Nanobody design against a pentapeptide repeat protein

A tryptophan on a strand is the only aromatic residue at this site on a pentapeptide repeat-containing protein from Alphaproteobacteria. The rest of the site is mostly short helices and loops, mixing small and aliphatic side chains with charged ones. All structures and binding outcomes here are computational estimates, and none has been measured.

Target sequence: MPDRRPQYDDEEHLGISFFRRSVVGDLSNLTLPRTFFGRSEIRDTRFRNTDLRESNFCWNDFVGIDFSHAVLRDCDLRASMFERVSFVEADLASADLRRSRFTNCRFDRASMEGAVLTREQGKTIALSAAQIAAVKWVDNEGEEPEGG

Starting nanobody (VHH): QVQLVESGGGLVQTGGSLRLSCAASGRTDSIALIGWFRQAPGKEREFVSSILWNDDTTFYANSVKGRFTISRDNAKNTVYLQMNSLKAEDTAVYYCAAAPPGRIFVPKPESYAYWGQGTQVTVSS

Predicted starting complex, target first:
């Protein structure tokens, strides 16, 4: 009978790894730094109050995800699709959000100090004035094609 | 409670320049984001540019990026739109608009609570 609790091996410096998986469930109230999600679809999953700092979420589809109160500090959230995702009161400090699309997502009261977004992305989401001032806005020069 | 008055509109030839001003008065502590929308005849009002009231963060519509520059002089409670390399397509009534601190979709007029009366800009060939 498989009993799969997340385990970390300090000698290998590995967090939990998901690759080409469909993930559904409840991962709330956990400590899961440096978690890797590769080419996965994560659906209807809760990460409430979960510490995910320094995790790699690049190149994934996130649908119906609850990151409320999650710690996403220093996460790589690039090049992903986020649909119906709550970042309410999440810590997104220094997270890299470039090349991601957000549909029906909430950022209410999220900490966004040093979070990286393009101004084009900023026009697609609702932020408070304090959040707009806190984000590190990047205009593409040689990194990505300019949208238009 | 917040009054916005635009000035600086007029007639200018293609390739020319014009500078719009928007003077804010009243409860200016209610302003968090301020900027410009425009409405051409027969078209919907569209976003042009905005700047945070207390920060240098700016946004531009793609159609004006590189040609228009928004700036602010808070000592005068005034926002400026420097419009260079003007095209016939820039002909419109330009409106100053301001949003309170809450939840802001930068290009959506619905996020802006305060509006000026508008100033006409006409670009002739």
């Amino acid at each position: 009978m498989p009993d799969r609790r997340p385990q970390y091996d300090d000698e290998e410096h590995l967090g939990i790894s998901f690759f080409r998986r469909s993930v559904v469930g409840d991962l709330s109230n956990l400590t899961l730094p440096r978690t890797f999600f590769g080419r996965s679809e994560i659906r209807d999953t809760r990460f409430r109050n979960t510490d995910l700092r320094e995790s790699n979420f690049c190149w994934n589809d996130f649908v119906g995800i609850d990151f409320s109160h999650a710690v996403l500090r220093d996460c790589d959230l690039r090049a992903s699709m986020f649909e119906r995702v709550s970042f309410v009161e999440a810590d997104l400090a220094s997270a890299d959000l470039r090349r991601s699309r957000f549909t029906n997502c909430r950022f209410d009261r999220a900490s966004m100090e040093g979070a990286v977004l393009t101004r084009e992305q900023g026009k697609t989401i609702a932020l408070s004035a304090a959040q707009i001032a806190a984000v590190k806005w990047v205009d593409n020069e040689g990194e990505e094609p300019e949208g238009g | 409670q917040v009054q916005l008055v635009e000035s600086g509109g007029g007639l200018v030839q293609t390739g020319g320049s014009l500078r719009l001003s928007c003077a804010a008065s009243g409860r200016t502590d209610s302003i968090a984001l301020i900027g410009w929308f425009r409405q051409a005849p027969g078209k919907e009002r569209e976003f042009v540019s905005s700047i945070l009231w207390n920060d240098d963060t700016t946004f531009y519509a793609n159609s004006v990026k590189g040609r228009f520059t928004i700036s602010r002089d808070n000592a005068k409670n005034t926002v400026y739109l420097q419009m260079n390399s003007l095209k016939a397509e820039d002909t419109a009534v330009y409106y100053c608009a301001a949003a309170p601190p809450g939840r802001i979709f930068v290009p959506k007029p619905e996020s802006y609570a305060y509006w000026g009366q508008g100033t006409q800009v006409t670009v002739s060939s």

Residues are numbered sequentially along each chain, without an antibody numbering scheme. The nanobody starts with CDR2 against the target's Arg119, Ile132, Ala133 and Trp137, and CDR3 running along target residues Lys123 to Ala129. Each design changes the current lead, initially the starting sequence, and is compared with it.

1. Judged against the current lead, Thr57→Ser + Phe59→Ser in CDR2 confers greatly diminished predicted binding. In the lead, Thr57 rests on the target's Ile132, while Phe59 lies against Ile132, Arg119 and Trp137. The serines remove a methyl group and an entire ring, and the variant cannot be placed on the target with confidence. Lost nonpolar surface is a likely cause, though this design cannot separate the two changes.

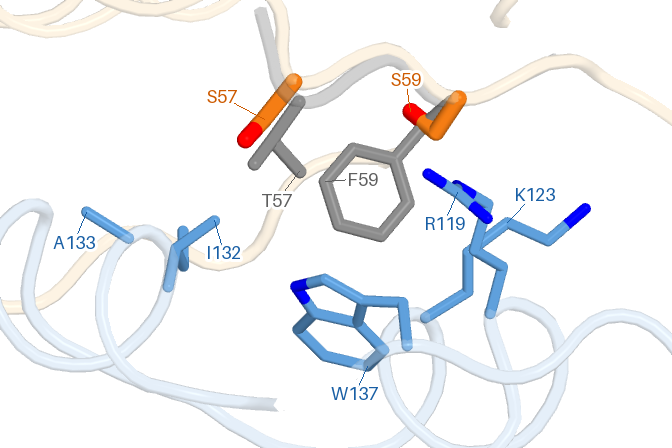
Thr57→Ser + Phe59→Ser laid onto the lead's pose, with old side chains gray, new ones orange and the target's Arg119, Lys123, Ile132, Ala133 and Trp137 blue. Each close-up shows one of several predicted models, with close polar atoms joined by dashes; the discussion ignores those that don't recur across predictions.

2. For Phe59→Val alone, the computed verdict is strongly detrimental. Again no reliable pose emerges. Valine is hydrophobic, but it is short and branches next to the backbone, so it probably cannot reach far into the space that the ring occupies among the target's Arg119, Ile132 and Trp137. Nonpolar character alone is not enough here.

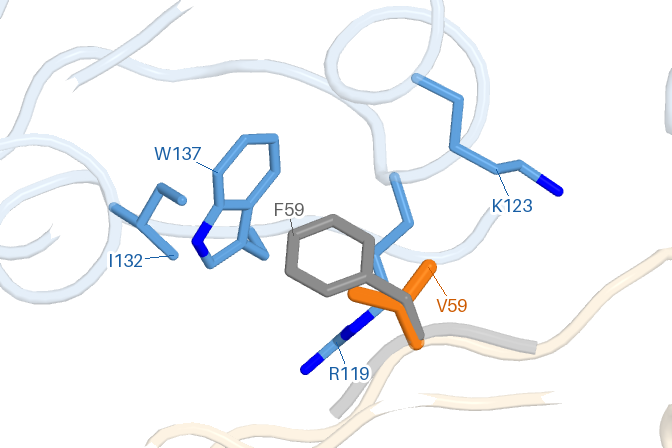
Phe59→Val laid onto the lead's pose, beside the target's Arg119, Lys123, Ile132 and Trp137.

3. The predicted outcome of Val106→Trp in CDR3 is an improvement in engagement of the target. Valine only grazes the target's Ile132, whereas the indole lies against Gly122, Lys123 and Trp137. A glycine leaves room for a broad ring, and a lysine's methylene chain and another tryptophan both make good packing partners. The added burial appears to outweigh the loss of a backbone hydrogen bond from framework Tyr60 to the target's Lys123. This design becomes the current lead.

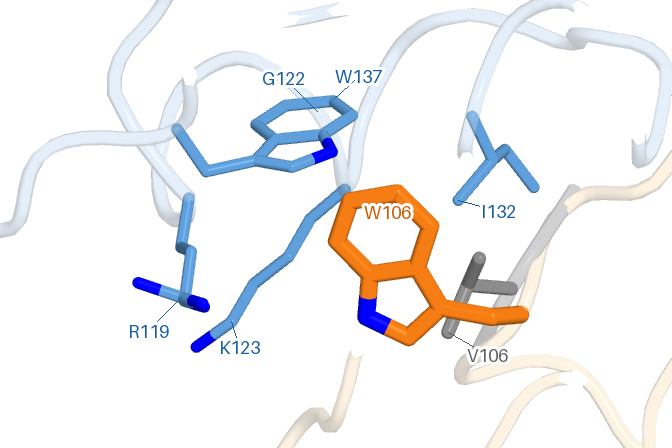
Val106→Trp with the target's Arg119, Gly122, Lys123, Ile132 and Trp137.

4. In the Leu52→Val + Gly102→Asp variant, predicted recognition of the target is far poorer than in the current lead. Leu52 in CDR2 covers the target's Ala129, Ile132 and Ala133, but the shorter valine just brushes Ile132. Asp102 in CDR3, like the glycine before it, makes only marginal contact. Around it, the binder's Pro101 gains a backbone hydrogen bond to Ala129 and Ile104 packs against that alanine, while the binder's Arg103 leaves Ala126 and sits near the like charge of the target's Arg106. Either the thinner packing or the rearranged loop could be responsible.

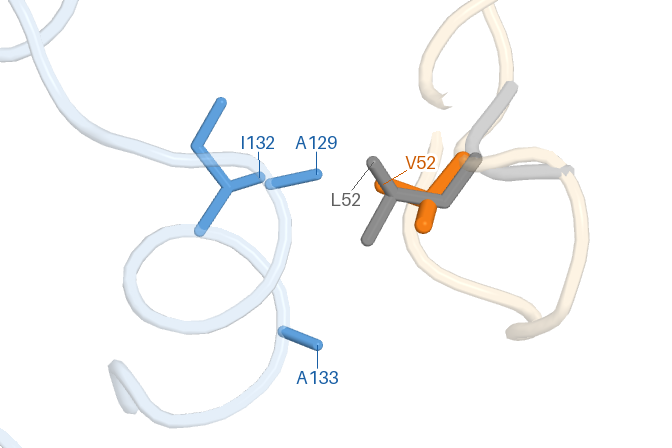
Leu52→Val with the target's Ala129, Ile132 and Ala133.

5. Arg103→Gln + Phe105→Tyr, both in CDR3, confers improved predicted binding relative to the current lead. Arg103 forms a salt bridge with the target's Asp108 and leans on Ala126. Glutamine gives up the charge pair, stays against Asp108 and hydrogen-bonds to the backbone of Ala126. Tyr105 covers the target's Thr124, Ile125 and Ala126, just as phenylalanine does. The new hydrogen bond is a plausible source of the gain, but neither change is tested alone. Both are carried forward in the new lead.

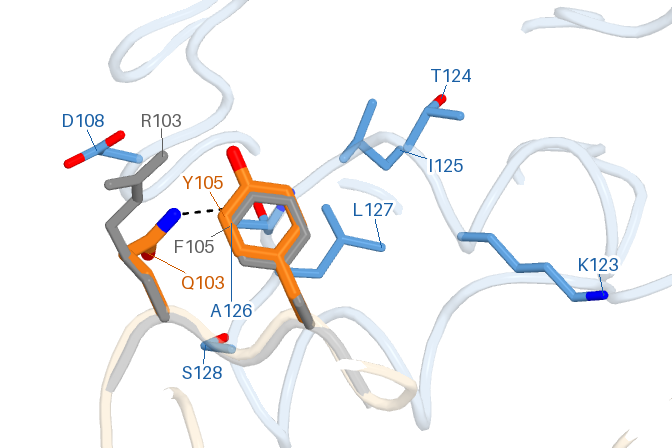
Arg103→Gln + Phe105→Tyr with the target's Asp108 and the stretch from Lys123 to Ser128.

6. For Thr58→Tyr in CDR2, the computed verdict is inconsequential. Both residues make a backbone hydrogen bond to the target's Arg119, and the ring adds no contact. An interaction made through the main chain can survive a very different side chain, which probably explains the tolerance. The lead keeps threonine.

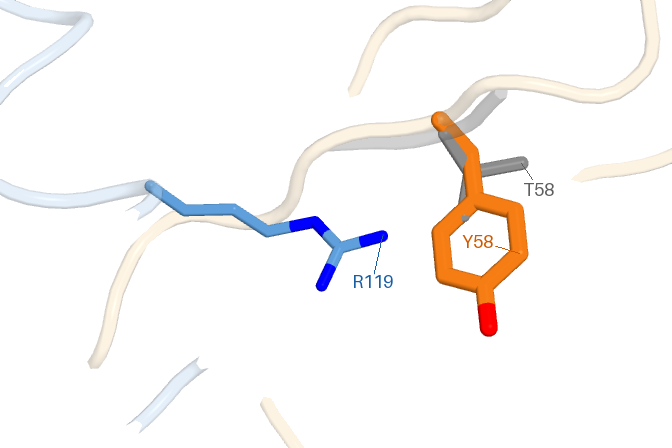
Thr58→Tyr beside the target's Arg119.

7. The predicted outcome of Leu52→Tyr + Phe59→Trp is a large loss of engagement. In the lead, these two CDR2 residues both press on the target's Ile132, with Leu52 also on Ala129 and Ala133 and Phe59 also on Arg119 and Trp137. With both enlarged, the model finds no dependable placement for the nanobody. Crowding of an already occupied surface is a reasonable guess, though it could come from either ring.

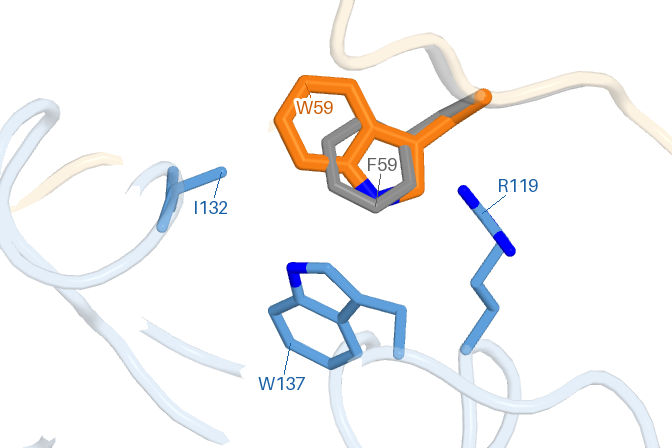
Phe59→Trp laid onto the lead's pose, with the target's Arg119, Ile132 and Trp137.

8. In the Phe59→Tyr + Tyr105→Leu variant, modelled recognition is much poorer than in the current lead. Tyr59 keeps the packing against the target's Arg119, Ile132 and Trp137 and adds a hydrogen bond to Trp137. Leu105 still meets the target's Thr124, Ile125 and Ala126. The only contact lost is between the binder's Thr57 and Ile132. The contacts do not account for so large a drop, and an extra hydrogen bond is evidently no guarantee of a better prediction.

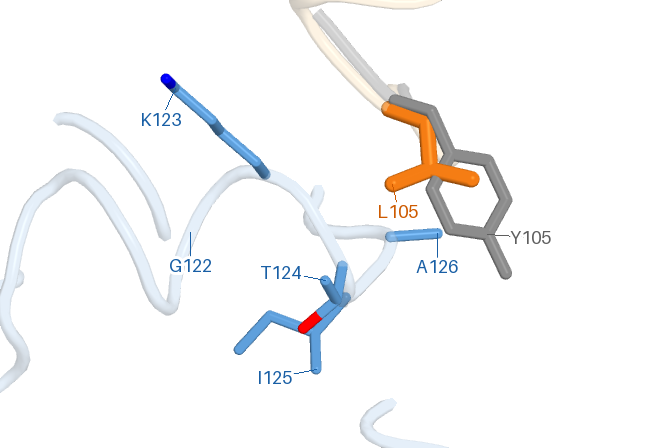
Tyr105→Leu with the target's Gly122, Lys123, Thr124, Ile125 and Ala126.

9. Judged against the current lead, Gln103→Thr confers diminished predicted binding. Threonine still touches the target's Ala126, but loses both the hydrogen bond to its backbone and the contact with Asp108. Although polar, it is probably too short to span the two. This single change supports a real contribution from glutamine at this CDR3 position.

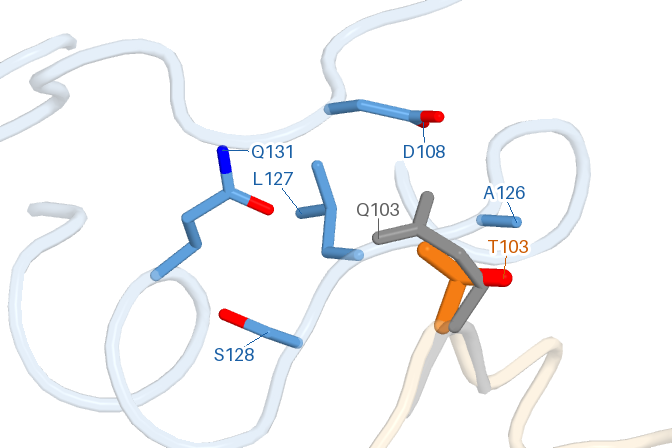
Gln103→Thr with the target's Asp108, Ala126, Leu127, Ser128 and Gln131.

10. For Phe59→Arg + Gly102→Leu, the computed verdict is severely detrimental. No credible complex is predicted, so there are no new contacts to read. Arginine would bring a positive charge next to the target's Arg119, in place of a ring packed on Ile132 and Trp137. Leucine adds bulk where Gly102 skims the target's Leu127, Ser128 and Ala129, and may restrict the CDR3 backbone. Either could be enough.

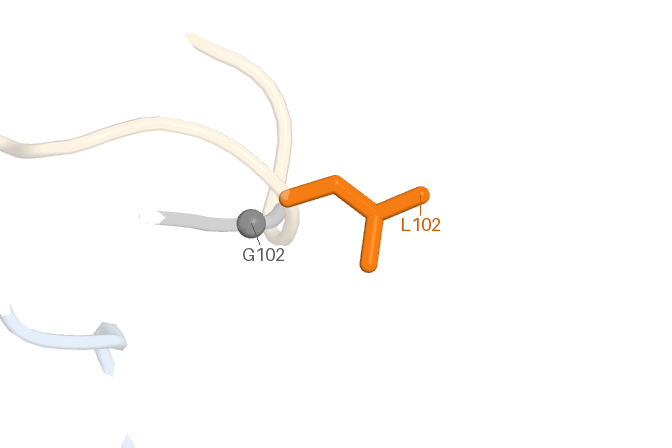
Gly102→Leu laid onto the lead's pose, with no target residue close enough to be drawn.

11. The predicted outcome of Leu52→His is a large loss of engagement. The variant has no trustworthy pose. The target's Ala129, Ile132 and Ala133 form a nonpolar helical face that suits leucine, and their side chains offer no partner for the nitrogens of an imidazole. Histidine's polarity and flat shape probably both count against it.

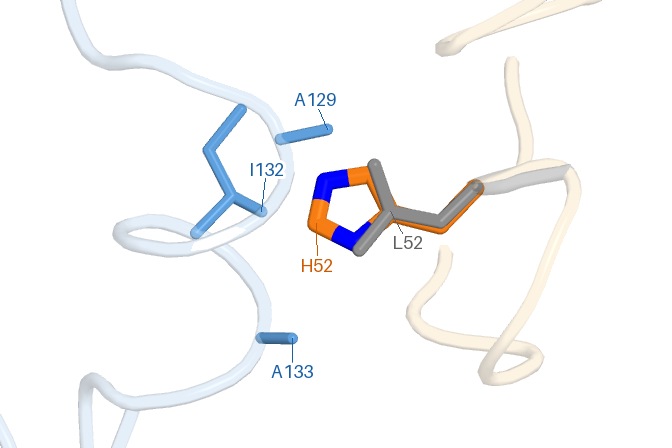
Leu52→His laid onto the lead's pose, facing the target's Ala129, Ile132 and Ala133.

12. In the Ile104→Leu variant, predicted recognition is poorer than in the current lead. This CDR3 residue keeps its main-chain hydrogen bond with the backbone of the target's Leu127, and leucine even adds packing on Ala129 and Ile132. The contacts therefore leave the result unexplained. One possibility is that β-branched isoleucine better holds the extended shape that backbone pairing needs.

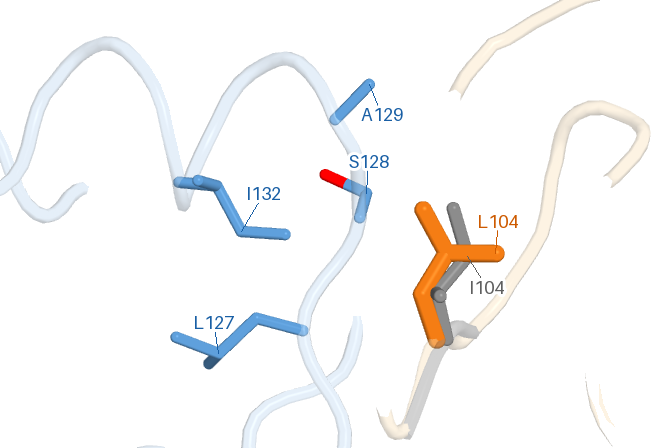
Ile104→Leu with the target's Leu127, Ser128, Ala129 and Ile132.

13. Phe59→Met + Tyr105→Lys confers essentially no change in predicted binding relative to the current lead. Met59 retains the target's Ile132 but lets go of Arg119 and Trp137, and Lys105 retains Ile125 and Ala126 but not Thr124. Elsewhere, the binder's Trp106 gains contact with Ile132 as Thr57 loses it, and framework Asn62 hydrogen-bonds to the target's Glu120. Long, flexible side chains may stand in for the rings well enough, with those gains making up the difference. The lead is unchanged.

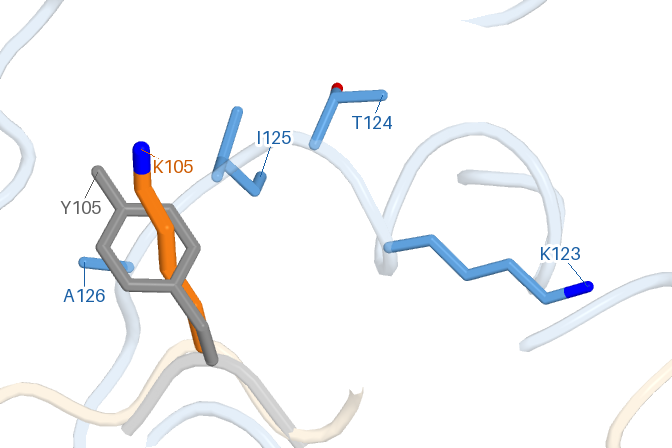
Tyr105→Lys with the target's Lys123, Thr124, Ile125 and Ala126.

14. For Gly102→Asn, the computed verdict is detrimental. Asparagine itself hardly meets the target, grazing only Leu127 and Ser128. Among its CDR3 neighbors, Pro101 gains a backbone hydrogen bond to the target's Ala129 and Ile104 packs on Ala129 and Ile132, but Gln103 loses its hydrogen bond to Ala126. The similar shift with aspartate in design 4 suggests that a side chain here reshapes the loop at the expense of position 103.

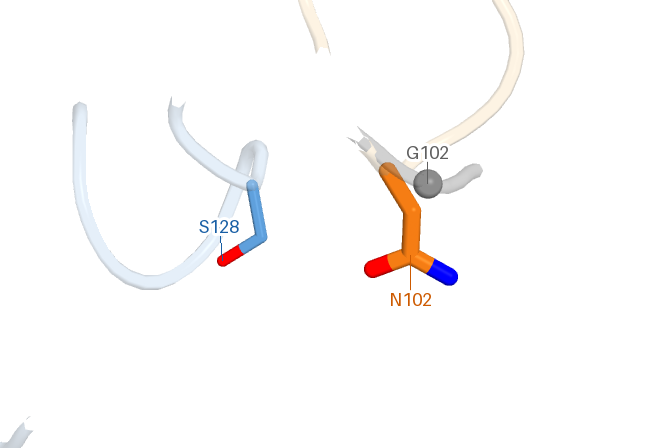
Gly102→Asn beside the target's Ser128.

15. The predicted outcome of Leu52→Asp is a large loss of engagement. The model cannot settle on a bound arrangement. Aspartate branches much as leucine does, but it would bury a negative charge against the target's Ala129, Ile132 and Ala133, with nothing there to repay the cost of shedding water.

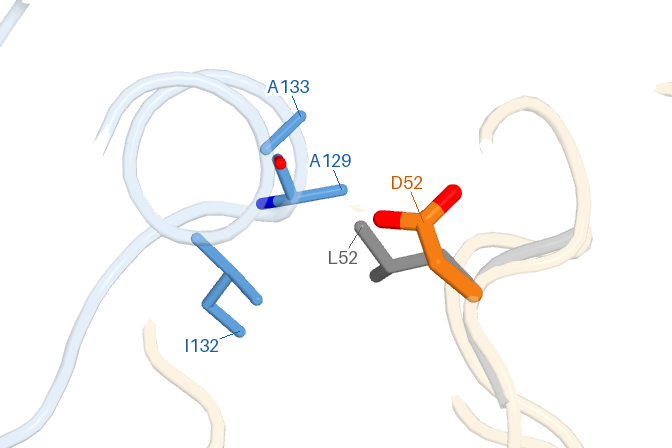
Leu52→Asp laid onto the lead's pose, facing the target's Ala129, Ile132 and Ala133.

The best design overall is design 5, which carries Arg103→Gln + Phe105→Tyr + Val106→Trp. Its predicted binding is far better than that of the starting nanobody, and its interface is modelled with confidence. That interface also includes a salt bridge between framework Lys65 and the target's Asp139.

Final nanobody: QVQLVESGGGLVQTGGSLRLSCAASGRTDSIALIGWFRQAPGKEREFVSSILWNDDTTFYANSVKGRFTISRDNAKNTVYLQMNSLKAEDTAVYYCAAAPPGQIYWPKPESYAYWGQGTQVTVSS

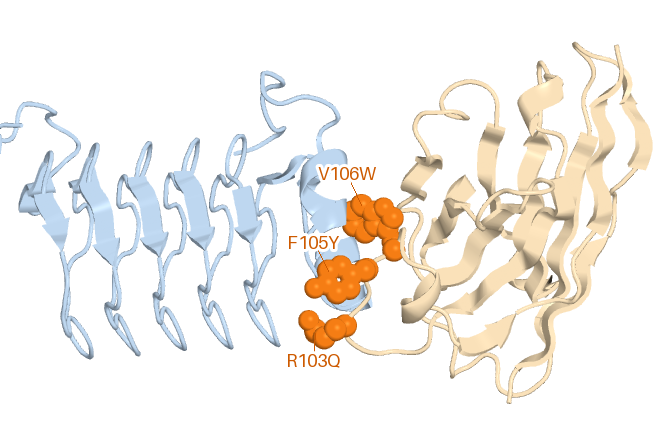
The whole final complex, with the target pale blue, the nanobody pale orange and the side chains that differ from the start shown as orange spheres.

The predictions favor a binder that covers the target's Ile132 and Trp137 with well-fitted nonpolar side chains. In CDR2, that means leucine at position 52 on the Ala129, Ile132 and Ala133 face, where polar or charged replacements fare badly and smaller or larger ones, tried only in pairs, do too. Position 59 favors phenylalanine and disfavors short valine. Methionine is tolerated there in the company of Lys105, while every design with serine, tyrosine, tryptophan or arginine at 59 is much worse, though each includes a second change. Position 58 works through its backbone and accepts either threonine or tyrosine.

In CDR3, the predictions favor tryptophan at 106 against the target's Gly122, Lys123 and Trp137, and tyrosine at 105 over Thr124 to Ala126, although a ring at 105 is not strictly required. They prefer isoleucine to leucine at 104, which pairs with the backbone of the target's Leu127, and a neutral polar side chain at 103 long enough to reach both Asp108 and the Ala126 backbone. Position 102 is best left as glycine. The changes to avoid are those that thin out the nonpolar packing or bring charge into it, and those that add contacts while costing the hydrogen bond from position 103.